Researcher: The surface our binder covers is a band of mostly helical, hydrophobic side chains, edged by charged residues and a loop. It belongs to RNA polymerase subunit sigma-70 from unclassified Acidobacteriota.

Target sequence: MDDHGLLERVRRGDQQAFSRLYALYQSAIYRYAMHMCGAAAADDVVQDTFVALLGRPARYDPSRGSILSYLFGIARHHVSKQLAVRGNESPLDTPDDVVDDATPLDLVSRDELVGQVRDAIQSLPPAYREAVVLCELQEMDYATAAAIMHCPIGTVRSRLHRAKAMLMTKLAARQGAPLATTRPTR

Starting minibinder, 70 residues: NEIEKEKDELWEEYKKEFRELLKEWREAIENGDEKADEIAEEIIELMVDYVLERLRRFDLYDYLQELLNQ

This is the structural model for those sequences.
Amino acid sequence: MDDHGLLERVRRGDQQAFSRLYALYQSAIYRYAMHMCGAAAADDVVQDTFVALLGRPARYDPSRGSILSYLFGIARHHVSKQLAVRGNESPLDTPDDVVDDATPLDLVSRDELVGQVRDAIQSLPPAYREAVVLCELQEMDYATAAAIMHCPIGTVRSRLHRAKAMLMTKLAARQGAPLATTRPTR
Amino acid sequence: NEIEKEKDELWEEYKKEFRELLKEWREAIENGDEKADEIAEEIIELMVDYVLERLRRFDLYDYLQELLNQ
């Protein structure tokens, strides 16, 4: 698909081209915002992203990346504002307590596992959470994620590696002593 | 419905690998094999991998179902 052609039509006020871009990208932006700052804020992030596109379509620079990475850059700005309003990683969505029941691995329910890892993702620091969301959930290549995150590709790779290790540590603690083999080193 | 069948199929694929790793883990524990810790990490990694795939495929659908149930 030719993103550059659609943006040129948007620049000329073509409402059908804008509707096409919205249809192509709004759910990806929503998913990003939902995982980064929660479902309640995600609609606002999508709206603000596409309003900004309407107001400043000429600010897109093809040499810096695709329209997708440009839209995610706008969305990232609005996500950052949402996270700043919340302050630190306030646990309003955090599970009640660390689960003490040791569930054998062959008895772990599918739904319990999904909940545990989803909670772990929400508890990651934002930079690490973003790497997981962009690279794993959105399946972006590292170059695209790096453009969105404004960091070198190597930083994307290292953040993703560490984020996955953090998820594994959090999940191991929930599984009890037999599988909690990764001890925190200080 | 069709999405719920896809969720079940995904789980069955991962559950087979879980069972194989659990068998290896139990055998390593019984033999005092120091690889038991390594296998336990593989099991935890498989759990994370499953959930990331589950979220990748179905997160919007799950959100809509949660919204409709409120």
């Amino acid at each position: 698909m030719d993103d550059h052609g659609l943006l040129e039509r948007v620049r000329r006020g073509d409402q059908q081209a804008f509707s096409r871009l919205y249809a192509l990208y709004q759910s990806a932006i929503y998913r990003y915002a939902m995982h980064m700052c929660g479902a309640a804020a995600a609609d606002d992030v999508v709206q603000d992203t596409f309003v900004a596109l309407l107001g400043r379509p000429a600010r897109y620079d093809p040499s810096r990346g695709s329209i997708l990475s440009y839209l995610f850059g706008i969305a990232r700005h609005h996500v950052s504002k949402q996270l700043a309003v919340r302050g630190n990683e306030s646990p309003l969505d955090t599970p009640d307590d660390v689960v003490d029941d040791a569930t054998p691995l062959d008895l772990v329910s599918r739904d319990e596992l999904v909940g545990q890892v989803r909670d772990a993702i929400q508890s990651l620091p934002p930079a690490y959470r973003e790497a997981v969301v962009l690279c794993e959930l959105q399946e972006m290549d590292y170059a695209t994620a790096a453009a969105i995150m404004h960091c070198p590709i190597g930083t994307v790779r290292s953040r993703l590696h560490r984020a996955k290790a953090m998820l594994m540590t959090k999940l191991a603690a929930r599984q009890g002593a037999p599988l909690a083999t990764t001890r925190p080193t200080r | 419905n069709e999405i719920e069948k896809e969720k079940d199929e995904l789980w069955e694929e991962y559950k087979k690998e879980f069972r194989e790793l659990l068998k290896e883990w139990r055998e390593a524990i019984e033999n005092g094999d120091e690889k038991a810790d390594e296998i336990a990490e593989e099991i935890i990694e498989l759990m994370v991998d499953y959930v990331l795939e589950r979220l990748r495929r179905f997160d919007l659908y799950d959100y809509l179902q949660e919204l409709l149930n409120q």

Modeller: Every structure and outcome we discuss is computed, not measured. The binder's first helix lies along the target's loop around Asp106 and reaches Arg110. Its second helix crosses target Met168, Leu171 and Leu113, then extends to Tyr30. Each round alters the template, meaning the best design so far, and is judged against it.

Researcher: If Asp37Thr goes into the binder, is the complex more or less stable?

Modeller: More stable, by prediction, so this becomes the template. On the second helix, Asp37 rests against target Thr181, whereas threonine only grazes target Leu179. Farther away, binder Trp11 and Lys15 gain contact with target Leu107, and binder Phe18 with target Asp106, while binder Trp25 leaves target Pro178 and Leu179. The benefit may come from that resettling.

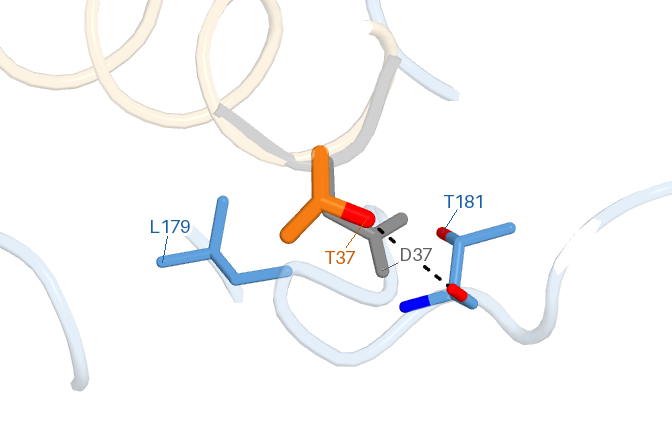
Asp37Thr beside target Leu179 and Thr181, with the old side chain gray, the new one orange and target residues blue. Dashes in these pictures mark polar contacts in a single prediction; some don't hold up in repeat predictions, and the text doesn't count them.

Researcher: A quick check on Glu34Asp with Arg56Gln: gain, loss, or wash?

Modeller: A predicted wash, and neither is kept. Both sit on the second helix, where position 34 has no lasting target contact either way. Arg56 forms salt bridges with target Glu136 and Glu139. Glutamine loses those, but hydrogen-bonds to Glu139 and touches target Leu137, which may compensate.

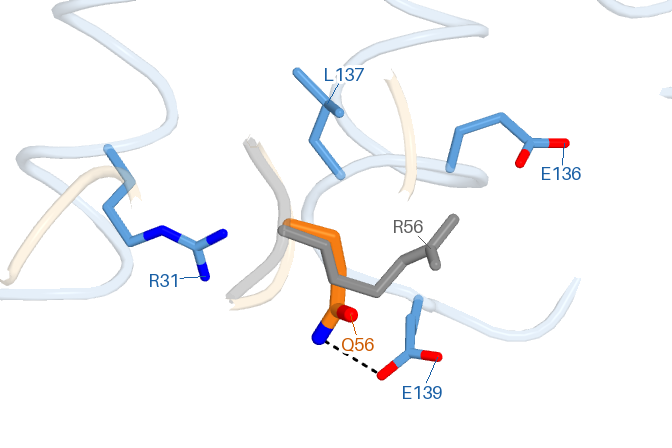
Arg56Gln with target Arg31, Glu136, Leu137 and Glu139.

Researcher: After Trp11Asp, does binding go down?

Modeller: Yes, predicted binding drops sharply, so the tryptophan stays. From the first helix, its ring lies against target Leu107, Ser109 and Arg110. Aspartate offers only a salt bridge to Arg110, and binder Lys15 and Phe18 also lose Leu107. A charge pair apparently cannot replace that broad packing surface.

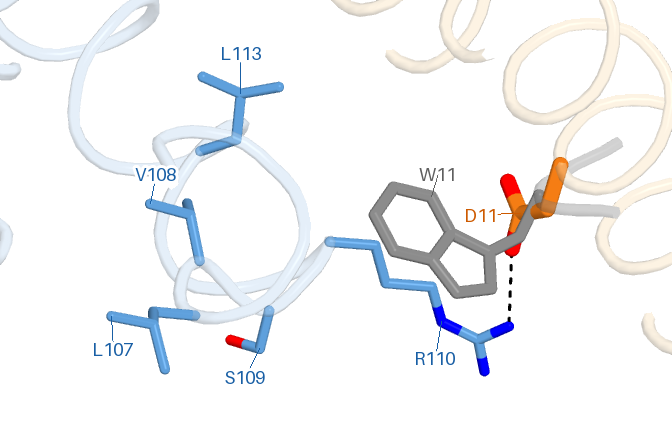
Trp11Asp with target Leu107, Ser109 and Arg110.

Researcher: Does Trp25Asn retain, exceed, or fall short of the template's binding?

Modeller: It is predicted to fall short and is dropped. Trp25, farther along the first helix, leans on target Leu105, while asparagine finds no steady partner. A small polar side chain probably leaves that hydrophobic part of the loop less well covered.

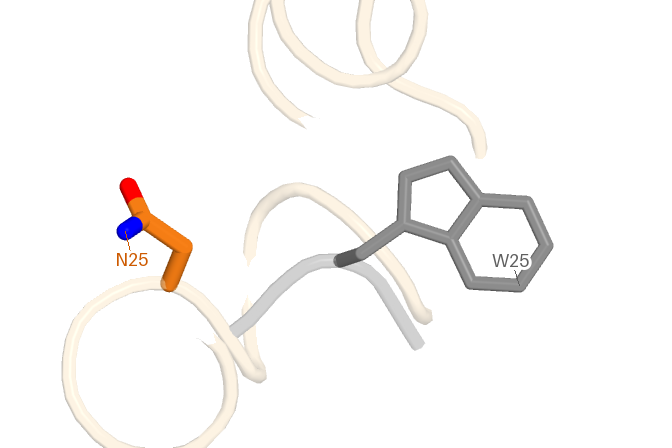
Trp25Asn, with the old binder laid onto the new pose and no target residue near enough to draw.

Researcher: Is Ala40Leu favourable or unfavourable for binding?

Modeller: Unfavourable in the prediction, so alanine remains. Ala40, on the second helix, lightly brushes target Leu105 and Leu179. Leucine meets target Ala177 instead, and binder Lys15 and Phe18 come away from target Leu107. The added bulk may disturb how the binder sits.

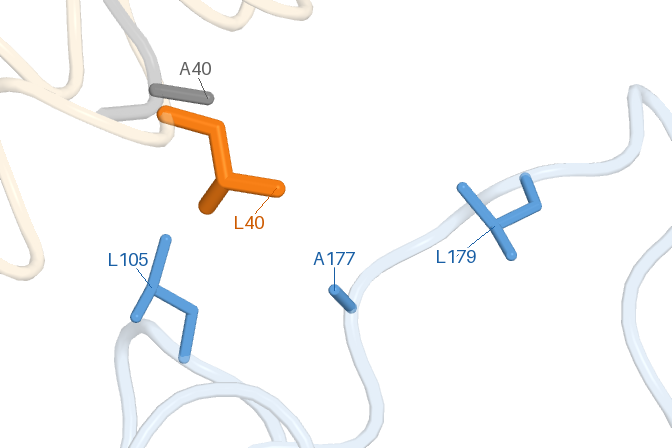
Ala40Leu with target Leu105, Ala177 and Leu179.

Researcher: With Arg54Tyr in the binder, is the complex more or less stable?

Modeller: More stable, as modelled, and this is the new template. Arg54, on the second helix, puts a positive charge near target Arg110. Tyrosine removes that charge and lies against target Val114. Less repulsion and a ring suited to a hydrophobic neighbour plausibly explain the gain, even though the first helix loses its contacts with target Leu107.

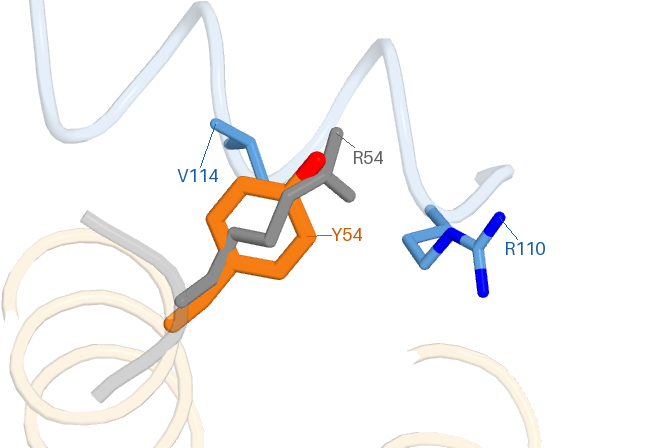
Arg54Tyr with target Arg110 and Val114.

Researcher: Is Asp8Thr a gain, a loss, or a wash?

Modeller: A computed wash, leaving the template as it is. Asp8, early in the first helix, forms a salt bridge with target Arg110, which threonine hardly reaches. Binder Trp11 and Lys15 regain target Leu107, so the bridge may be either minor or offset by that packing.

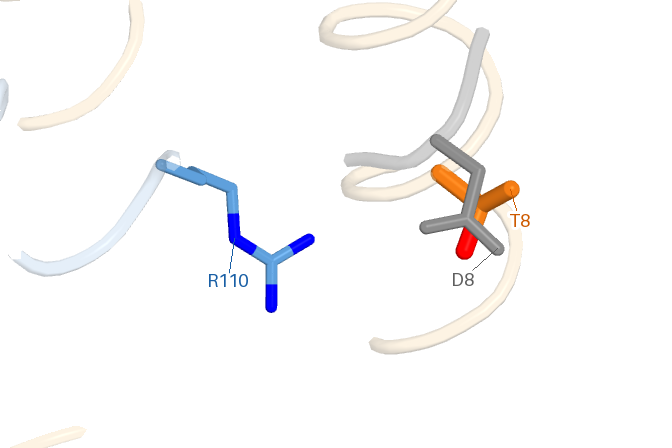
Asp8Thr with target Arg110.

Researcher: Does binding fall after Glu45Phe?

Modeller: No, it is expected to stay level, and the change is not adopted. Glu45, on the second helix, touches target Met168 and pairs with the charge of target Lys164. Phenylalanine keeps only the methionine contact. The first helix regains target Leu107 while other contacts slip, so the effects may cancel.

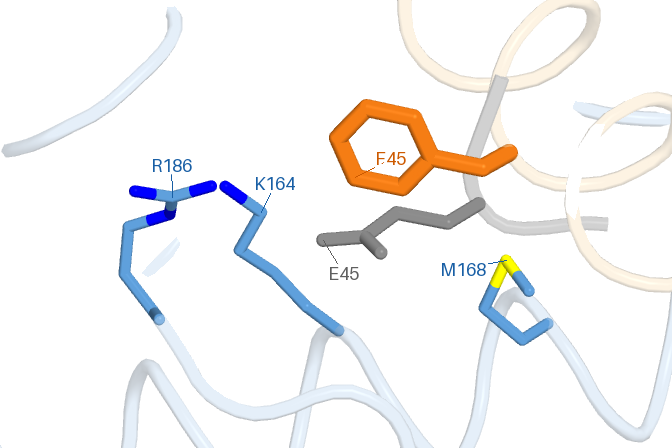
Glu45Phe with target Lys164, Met168 and Arg186.

Researcher: Does Trp11Leu together with Asp62Tyr match, exceed, or fall short of the template?

Modeller: It falls short in predicted binding, and both are discarded. Trp11 covers target Ser109 and Arg110, but leucine only skims the arginine. Late in the second helix, Asp62 has a faint contact with target Arg118 that tyrosine lacks. Losing the ring at position 11 is a plausible cause, given Trp11Asp, but this round cannot separate the changes.

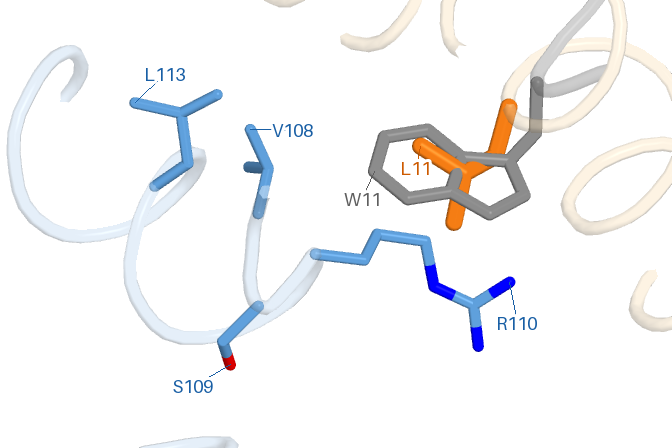
Trp11Leu with target Ser109, Arg110 and Leu113.

Researcher: Is the pair Val51Gly and Tyr63Val favourable or unfavourable?

Modeller: Favourable for predicted binding, and both second-helix changes enter the template. Val51 nestles against target Leu113, Val114 and Val117, whereas glycine scarcely meets Val117. Tyr63 touches and hydrogen-bonds to target Tyr30; valine gives up the bond but contacts both Tyr30 and target Met34. Binder Trp11, Lys15 and Phe18 also recover target Leu107.

Glycine usually costs packing and helix stability, so the contacts do not fully explain this. Smaller side chains might let the binder settle differently, but neither change can take the credit alone.

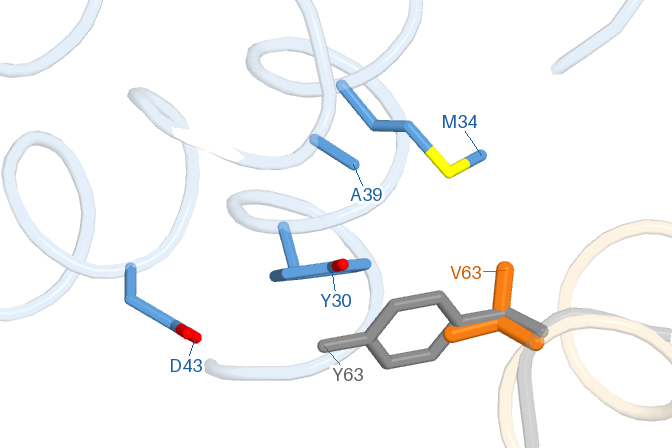
Tyr63Val with target Tyr30, Met34, Ala39 and Asp43.

Researcher: Does Leu55Thr make the complex more or less stable?

Modeller: About equally stable in the model, so leucine stays. Leu55, on the second helix, rests on target Arg118. Threonine hydrogen-bonds to that arginine and touches target Leu137, while binder Asp62 gains a salt bridge to Arg118. Polar contacts seem to substitute evenly for the packing.

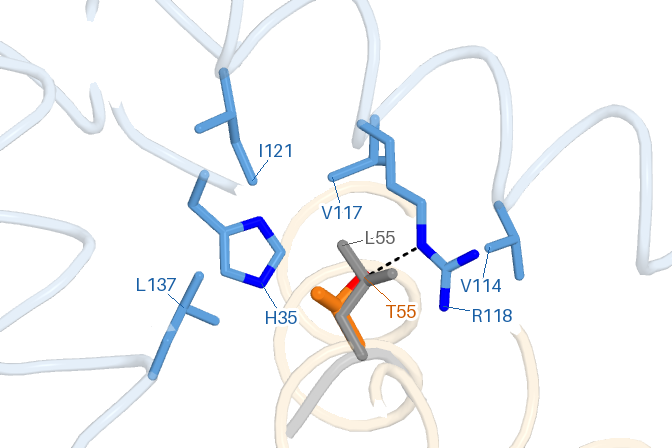
Leu55Thr with target Val114, Arg118 and Leu137.

Researcher: And Lys7Leu: gain, loss, or wash?

Modeller: A wash by prediction, and it is not carried forward. Either residue at this first-helix position makes a backbone hydrogen bond with target Arg110, which may be why the side chain matters little.

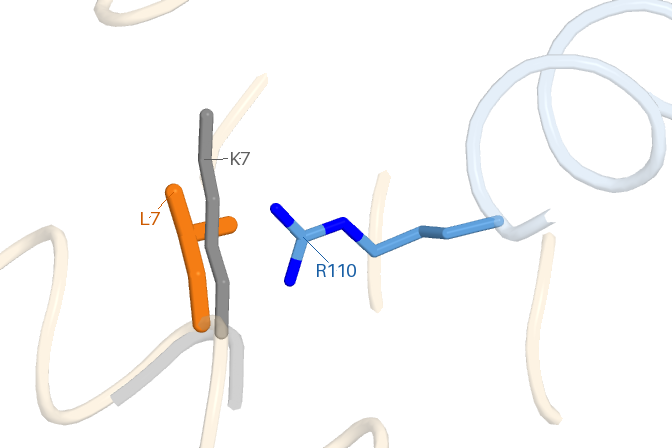
Lys7Leu with target Arg110.

Researcher: Does Trp11Phe bring binding down?

Modeller: No, computed binding holds level, and the template keeps tryptophan. Phenylalanine still lies against target Ser109 and Arg110, although it misses target Leu107 and binder Lys7 loses its backbone bond. Set beside aspartate and leucine, this suggests that an aromatic face is what counts, and such rings often pack well against arginine.

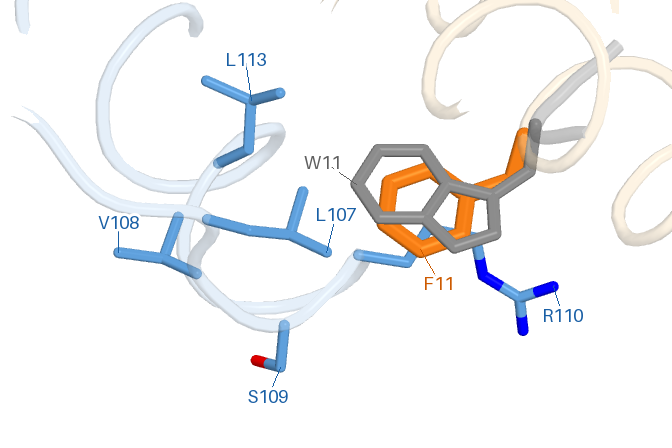
Trp11Phe with target Leu107, Ser109 and Arg110.

Researcher: Does Ile29Glu retain the template's binding, exceed it, or fall short?

Modeller: It is predicted to retain it, and the template is unchanged. Neither isoleucine nor glutamate, late in the first helix, holds a steady contact with the target, so the new charge probably has little to disturb.

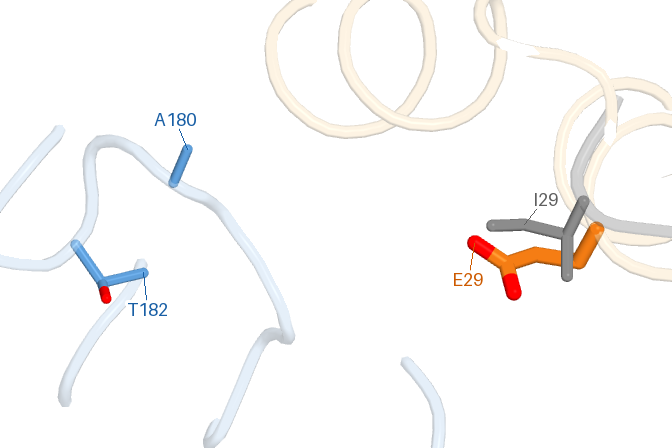
Ile29Glu with target Ala180 and Thr182.

Researcher: Are Lys15Trp and Asp59Trp together favourable or unfavourable?

Modeller: Unfavourable, the prediction says, so neither is kept. On the first helix, Lys15 lies along target Leu107, while tryptophan merely brushes target Asp106. On the second, Asp59 has a salt bridge to target Arg31 and a hydrogen bond to target His35, which tryptophan trades for packing against target Met34 and His35. The lost polar pairing, the lost loop contact or both could be responsible.

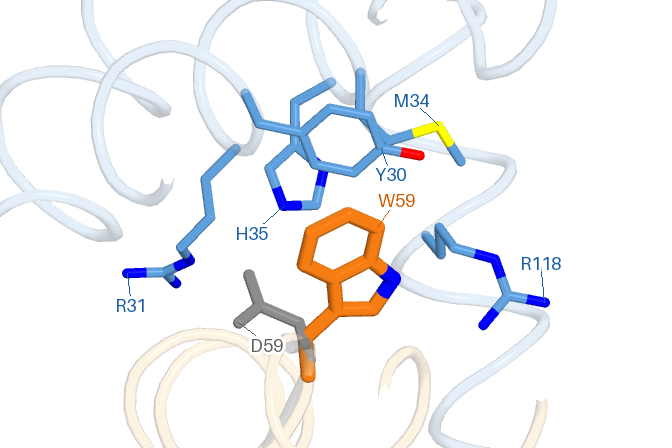
Asp59Trp with target Arg31, Met34 and His35.

Researcher: If the binder takes Leu60Glu, is the complex more or less stable?

Modeller: About equally stable, as computed, so leucine remains. Leu60, on the second helix, sits against target Tyr30 and Arg31. Glutamate keeps the arginine contact and exchanges Tyr30 for a hydrogen bond to target Ser27. This mixed patch appears to accept either chemistry.

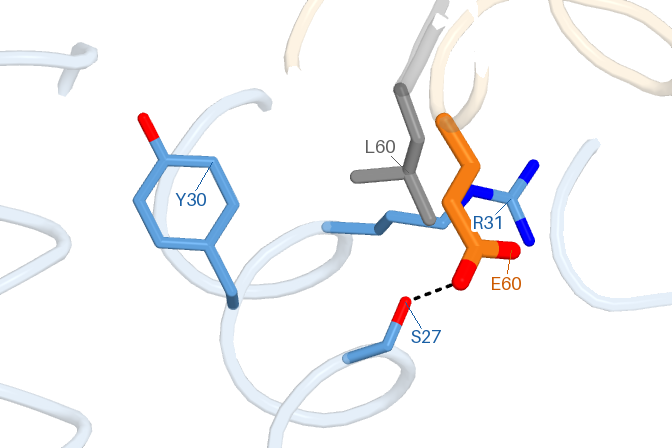
Leu60Glu with target Ser27, Tyr30 and Arg31.

Researcher: Which design is the best overall?

Modeller: The one carrying Asp37Thr, Val51Gly, Arg54Tyr and Tyr63Val. Its predicted binding is far better than the starting design's, and its interface is modelled with confidence.

Its sequence: NEIEKEKDELWEEYKKEFRELLKEWREAIENGDEKATEIAEEIIELMVDYGLEYLRRFDLYDVLQELLNQ

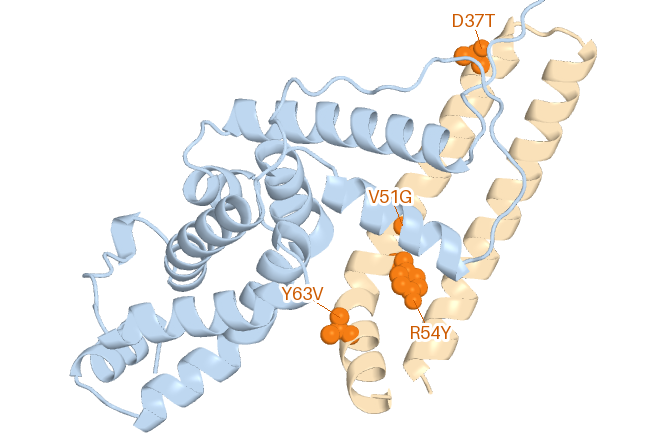
The whole final complex, with the target pale blue, the binder pale orange and side chains that differ from the start as orange spheres.

Researcher: What does this target want from a binder?

Modeller: On the first helix, the predictions favour an aromatic ring at position 11 against target Ser109 and Arg110, and tryptophan at 25 beside the target's loop. On the second, binder Ile44, Met47 and Val48 cover the hydrophobic patch around target Met168 and Leu171, though no round tests them. The predictions also favour threonine over aspartate at 37, tyrosine at 54 against target Val114, and glycine at 51 with valine at 63 as a pair. Binder Lys15 and Asp59 look worth keeping for target Leu107 and Arg31 respectively, although the evidence is joint.

Binder positions 7, 8, 29, 34, 45, 55, 56 and 60 tolerate the changes tried, even where a salt bridge disappears. The predictions argue against small polar residues at 11 or 25, leucine's bulk at 40, tryptophans at 15 and 59 together, and a positive charge at 54 next to target Arg110.